The site on this HTH cro/C1-type domain-containing protein from Xanthomonadales posed a problem of mixed chemistry. Its helices and loops set charged side chains beside alanines, leucines and exposed backbone, so a nanobody had to cover nonpolar surface while satisfying the polar groups around it.

Target sequence: MAGPGQPSLFARRLRQARERAALSQYELGLRAGLDASVAGPRINQYENGVHEPRQQTAQQIADALGIPPAFFYTGDDDLARLLLAWPGLSKEKRRKVADLVDGKSKAVTPAAPAKKRVRRKP

Starting nanobody: QVQLQESGGGLVQPGGSLRLSCAASGSVSDAVSMGWYRQTPGNQRELVATIMRKSSPFYADSLKGRFTISRENAENTVYLQMNSLKPEDTAIYYCKYAISIDFFSSEIYWGQGTQVTVSS

Co-folded model of the target and the binder:
Amino acid sequence: MAGPGQPSLFARRLRQARERAALSQYELGLRAGLDASVAGPRINQYENGVHEPRQQTAQQIADALGIPPAFFYTGDDDLARLLLAWPGLSKEKRRKVADLVDGKSKAVTPAAPAKKRVRRKP
Amino acid sequence: QVQLQESGGGLVQPGGSLRLSCAASGSVSDAVSMGWYRQTPGNQRELVATIMRKSSPFYADSLKGRFTISRENAENTVYLQMNSLKPEDTAIYYCKYAISIDFFSSEIYWGQGTQVTVSS
């Protein structure tokens, strides 16, 4: 829940994903199926926290961006990063991620504390 | 530096077809989105089509199903198949890539443009 004077989580994640895709608010709105007369203004309202779209509209926007809709509701930056990467992962890479979190990976334990690499990659 | 090179433009008669391609050279990370825009003298560039990973291609309404955008992921190449060309399609066509520079941001690259001229 956002505090006073701060953009909501949804608004921040929406702007982040749109800018990453290099889409204008108008282009995103059109791609998401909004009527041309309101496409830009409606996305602008969502990004400024005027209101949050209903679930169906959020799904349409996520589909237009090619990302999981969960991204809009994820405050943890590490998890949000993984969500952005997920659609592009091969089936093999997704399996390796699942094995890692289940403890089935053949992890090589360094002889000294591993300070230089995070083994997880998108 | 990433450089974009369009090809496939030229002169064609009304009703004809052209296939535009855009290839990135230099250091390229994964493209988040790719697209085609076009510009006539005195006007802003206008959207033609965009394609993104795991999303349906999007087309400007004015194309009426005559153009198809596609992507070759292995080489970060985007294509625009243009059929049933009309004189109003005459323009400079530019490709645009948004290329990830970290997980949450991208950098935008534009090609130098390729001329498409439709006239009898």

All structures and changes in binding were computed by a model, not measured. Residues are numbered sequentially along each chain, not by an antibody scheme. Every mutation was made in the nanobody, on the best design so far, called the reference.

## Design 1: V32I and M52F

With V32I in CDR1 and M52F in CDR2, predicted binding was much weaker. V32 had lain against target R20 and A21, whereas isoleucine touched only R20. Phenylalanine kept methionine's contacts with target R31 and L65 and added A21. Binder S106 gained a hydrogen bond to the target backbone at E19, while binder S55 lost one at A64. Both mutations added bulk, and either could have been responsible.

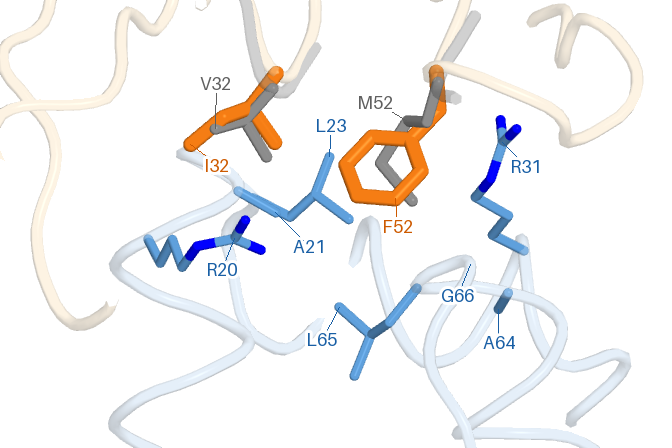
V32I and M52F are shown near target R20, A21, R31 and L65, with old side chains gray, new ones orange and target residues blue. Only one of the repeated predictions is pictured each time, with dashes for its possible hydrogen bonds; the text goes by what most predictions agree on, which may be fewer bonds.

## Design 2: A98Y and F103Y

The CDR3 pair A98Y and F103Y was predicted to be very harmful. A98 had grazed target R20, A21 and A22, while F103 had rested on target R81 and hydrogen-bonded to R20 through its own backbone. The variant could not be placed reliably, so its contacts offered no explanation.

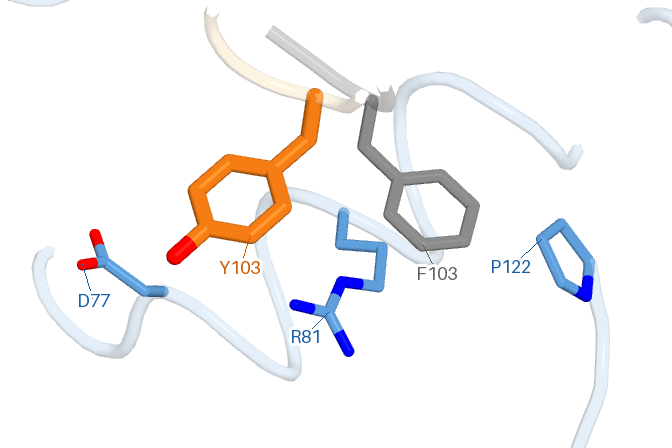
F103Y is overlaid on the reference pose near target D77 and R81.

## Design 3: M52F

M52F alone made predicted binding much weaker. The ring touched target A21 and L65 but gave up R31, and binder S55 again lost its bond to target A64. A rigid ring probably fitted poorly here and disturbed the neighboring loop.

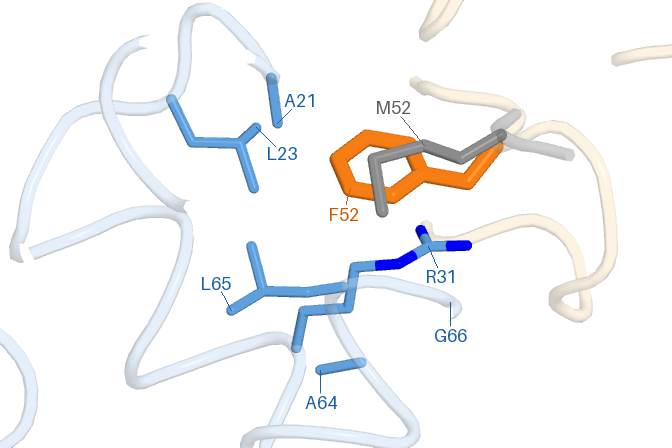
M52F is shown among target A21, R31, A64 and L65.

## Design 4: S56Q and K96I

Carrying S56Q in CDR2 and K96I in CDR3, the nanobody was predicted to bind far more weakly. Position 56 kept its backbone hydrogen bond to target R31, but isoleucine could not replace lysine's bond to the backbone of target A22. Binder S55 also lost its bond to target A64. The contacts pointed toward K96I, although it was not tested alone.

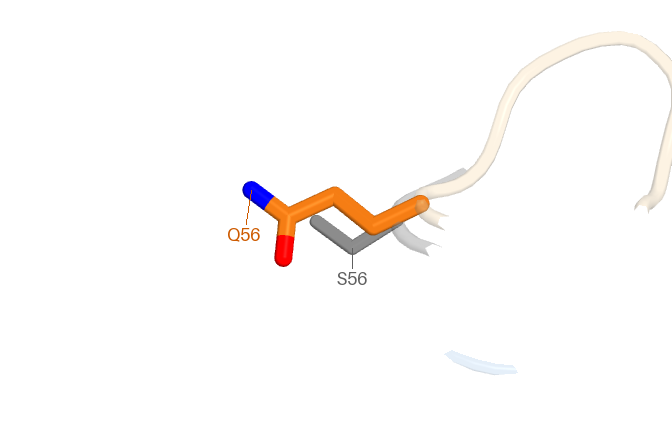
S56Q is shown with no target residue close enough to draw.

## Design 5: K54D

K54D in CDR2 was predicted to be harmless, but brought no gain and was not kept. Lysine had leaned on target P87, whereas aspartate only brushed target G66. Binder S55 lost its bonds to the target backbone at D63 and A64, perhaps offset by a new bond from binder S56 to target R31.

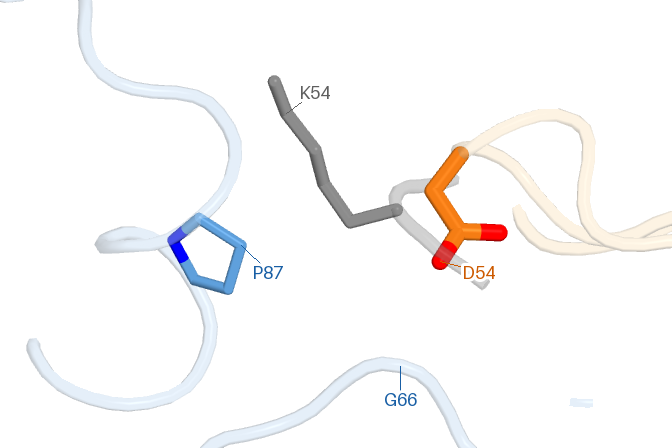
K54D is shown beside target G66 and P87.

## Design 6: F103W

F103W left predicted binding about the same, and the reference stood. The larger ring reached target D77 and D78 as well as R81, but the backbone hydrogen bond to target R20 disappeared. The wider contact may simply have balanced that loss.

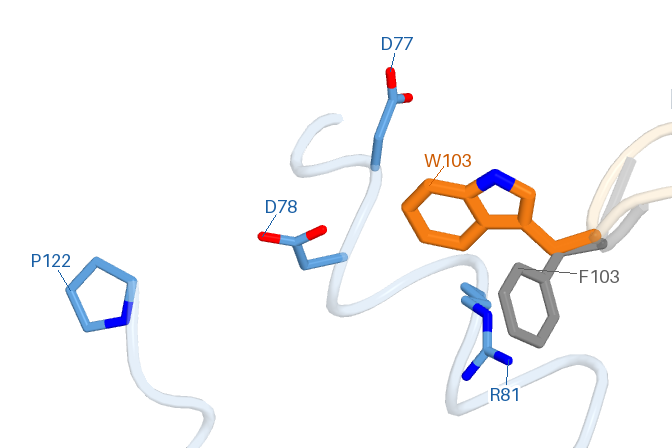
F103W is shown with target D77, D78 and R81.

## Design 7: M52L and I108V

Predicted binding was stronger with M52L and the CDR3 mutation I108V, and both entered the reference. Leucine retained target R31 and L65 and added L23, while valine drew back from target A22. Elsewhere, binder L47 met target E27, and binder S55 lost its bond to target D63. A better nonpolar fit at position 52 was a plausible cause, but the pairing left the credit unassigned.

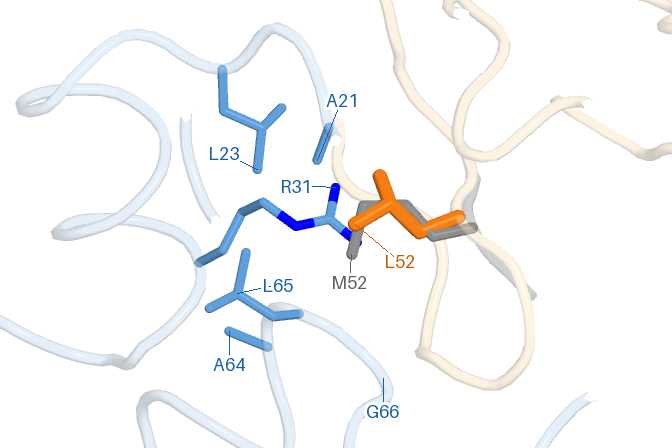
M52L is shown among target L23, R31 and L65.

## Design 8: S55G and F58L

Together, S55G and F58L in CDR2 were predicted to be harmful. Glycine lost serine's hydrogen bond to target R31 and its contact with A64, and binder T50 also lost a bond to R31. Leucine still touched target L30 and R31, as phenylalanine had. The thinner polar network, the missing ring or both could have mattered.

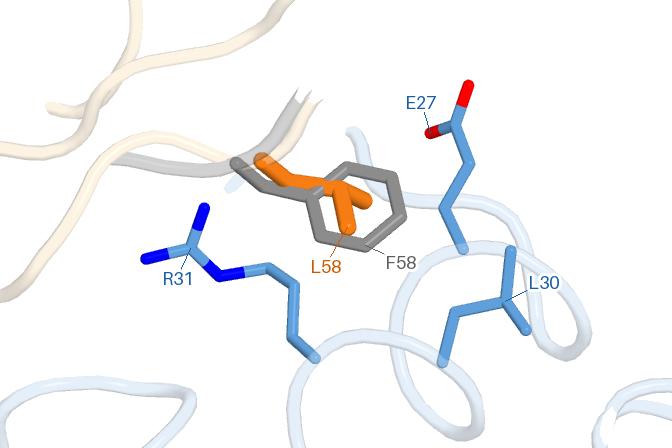
F58L is shown near target E27, L30 and R31.

## Design 9: S100P

With S100P in CDR3, the nanobody was predicted to bind more tightly, and it became the reference. Neither serine nor proline made lasting contact with the target, although binder S55 regained its bond to the backbone of target D63. Proline restricts backbone rotation and may have favored a suitable loop shape, which the contacts could not establish.

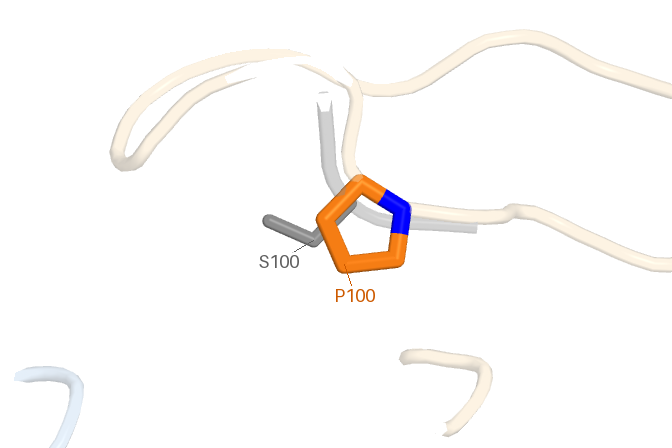
S100P is shown with no target residue within drawing range.

## Design 10: F58D

F58D weakened predicted binding. Aspartate stayed against target R31 but lost L30. A negative charge beside arginine apparently could not make up for the ring's broad nonpolar face.

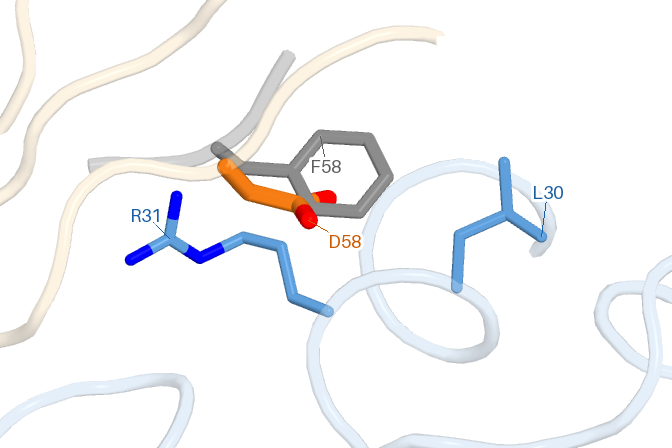
F58D is shown beside target L30 and R31.

## Design 11: S33D

Predicted binding was far weaker after S33D in CDR1. Serine's hydrogen bond to the backbone of target A21 gave way to simple contact, and binder T50 lost its backbone bond to target R31. A hydroxyl can donate a hydrogen bond to a backbone carbonyl and a carboxylate cannot, which probably contributed.

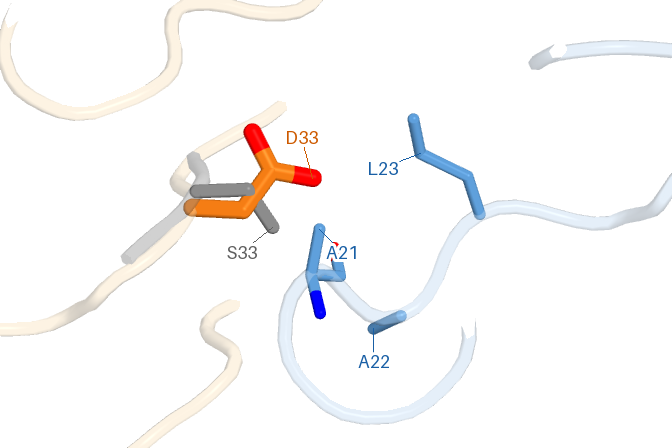
S33D is shown near target A21, A22 and L23.

## Design 12: F103Y

On its own, F103Y was predicted to be neutral and was not carried forward. Tyrosine preserved both the contact with target R81 and the backbone bond to target R20. This tolerance cast suspicion on A98Y in design 2, although the reference had since changed.

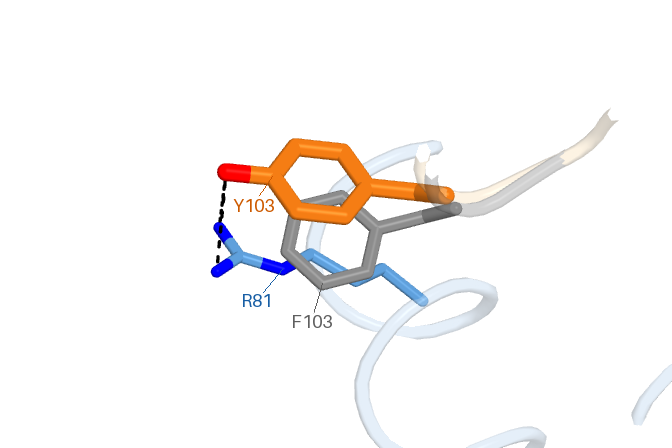
F103Y is shown beside target R81.

## Design 13: A98I

The A98I variant was predicted to bind much more weakly. Alanine had only skimmed target R20, A21 and A22, yet with isoleucine no dependable complex emerged. Taken with design 2, this suggested a gap with room for little more than a methyl group. Light contact need not mean spare space.

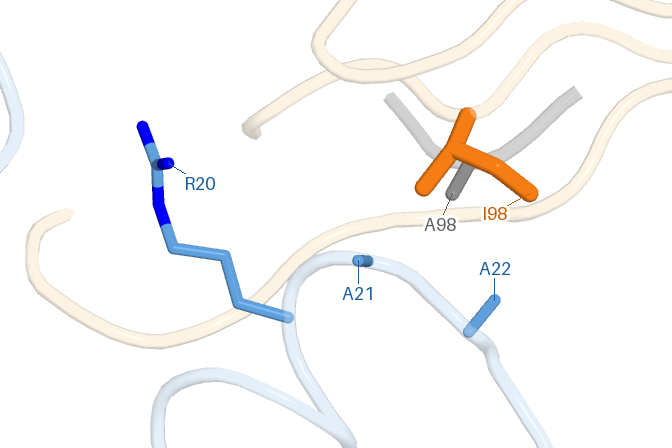
A98I is shown with target R20, A21 and A22.

## Design 14: T50E

T50E in CDR2 was predicted to be very harmful. The backbone bond to target R31 survived, but threonine's side-chain bond was lost, and the new carboxylate lay near target E27. Repulsion between the two acids probably outweighed any attraction to the arginine.

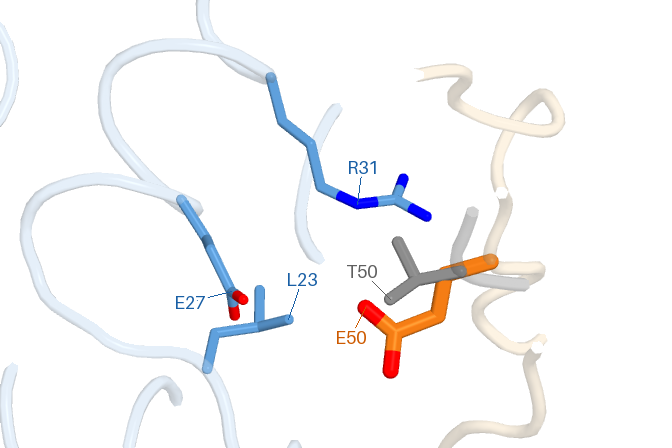
T50E is shown near target L23, E27 and R31.

## Design 15: L52V

L52V strengthened predicted binding and joined the reference. Valine touched the same target residues as leucine, namely L23, R31 and L65, so the contacts alone did not explain the gain. Given the result with phenylalanine, a compact aliphatic side chain seemed to fit this patch with less crowding.

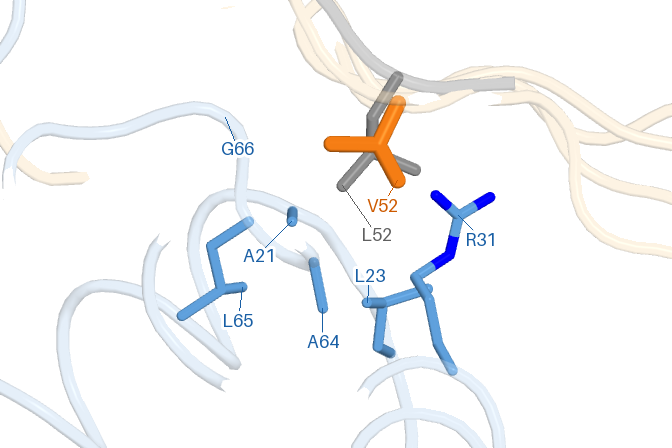
L52V is shown among target L23, R31 and L65.

## Design 16: F58M

With F58M, predicted binding was weaker. Methionine still reached target L30 and R31, so no lost partner accounted for the result. A flexible chain may have covered the leucine and arginine less effectively than a flat ring.

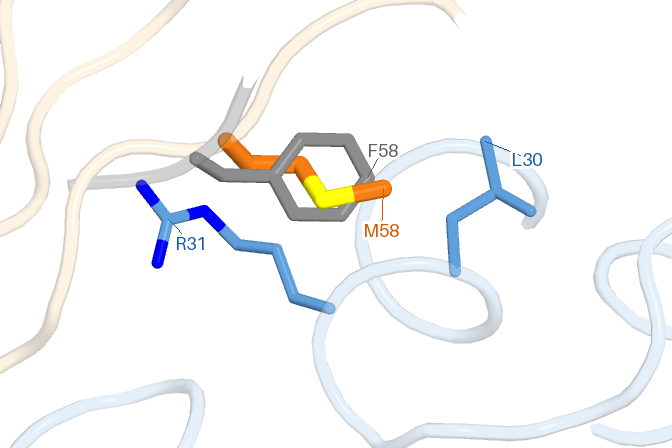
F58M is shown beside target L30 and R31.

## Design 17: K54D and F58L

Combining K54D with F58L gave a design predicted to bind more weakly. Position 54 still touched target G66 and P87, and position 58 still touched target L30 and R31. F58L was the likelier cause, since K54D had been neutral on an earlier reference and every design lacking F58 had fared worse.

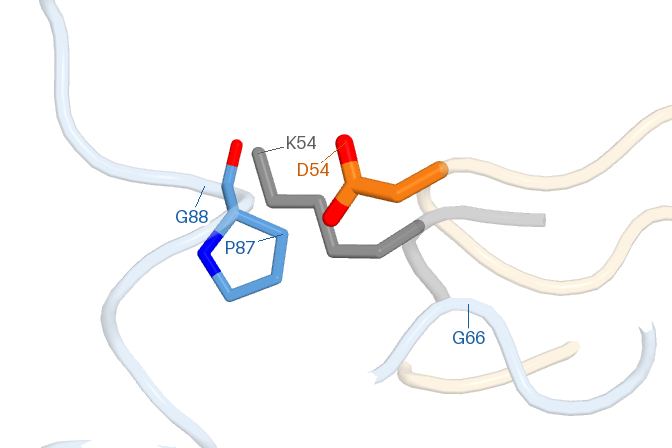
K54D is shown near target G66, P87 and G88.

## Design 18: S33T

S33T was predicted to be harmful. Threonine kept the hydrogen bond to the backbone of target A21, which may explain why it cost less than aspartate. Its extra methyl group presumably fitted poorly so close to the target backbone.

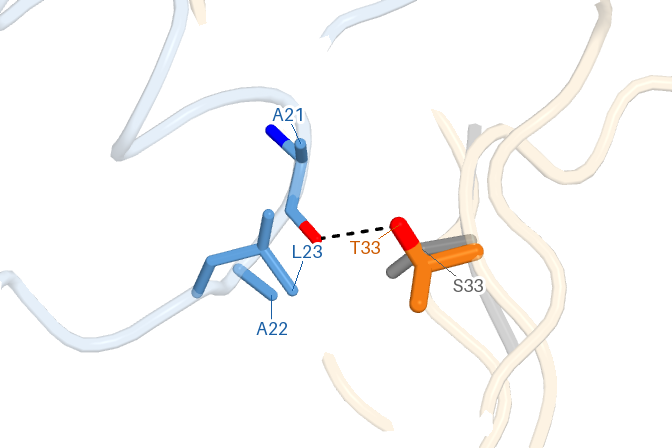
S33T is shown near target A21, A22 and L23.

## The final design and its interface

The best design overall was design 15, which carried M52V, S100P and I108V and was predicted to bind much more tightly than the starting nanobody.

Final sequence: QVQLQESGGGLVQPGGSLRLSCAASGSVSDAVSMGWYRQTPGNQRELVATIVRKSSPFYADSLKGRFTISRENAENTVYLQMNSLKPEDTAIYYCKYAIPIDFFSSEVYWGQGTQVTVSS

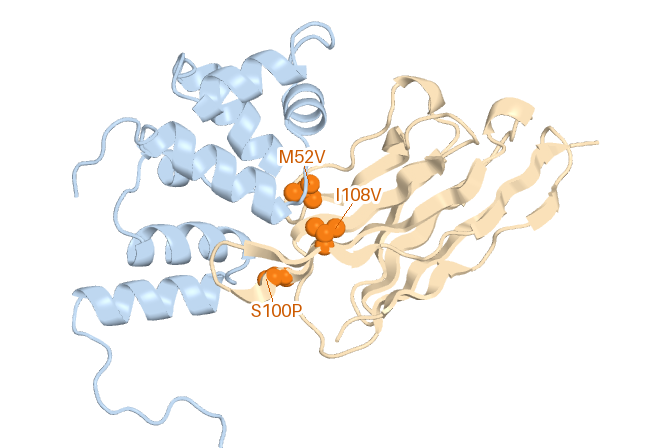
The final complex is shown with the target pale blue, the binder pale orange and the side chains that differ from the start as orange spheres.

The predictions favored a binder that surrounded target R31, with hydrogen bonds from T50, S55 and the S56 backbone, a compact aliphatic residue at 52 and phenylalanine at 58. Along the target backbone from R20 to A22, they favored the hydrogen bonds of binder S106, S33 and K96, with a small alanine at 98. Binder F104 lay against target Q16, F71, D77, A80, R81 and L84, and binder Y37 bonded to target E27, though neither was varied, nor was S106. Proline was preferred at binder position 100, while 103 accepted other aromatic rings and 54 tolerated a charge reversal made alone.

The changes to avoid in the binder, according to the predictions, were a ring at 52, added bulk at 33 or 98, an acid at 33 or 50, and loss of the ring at 58.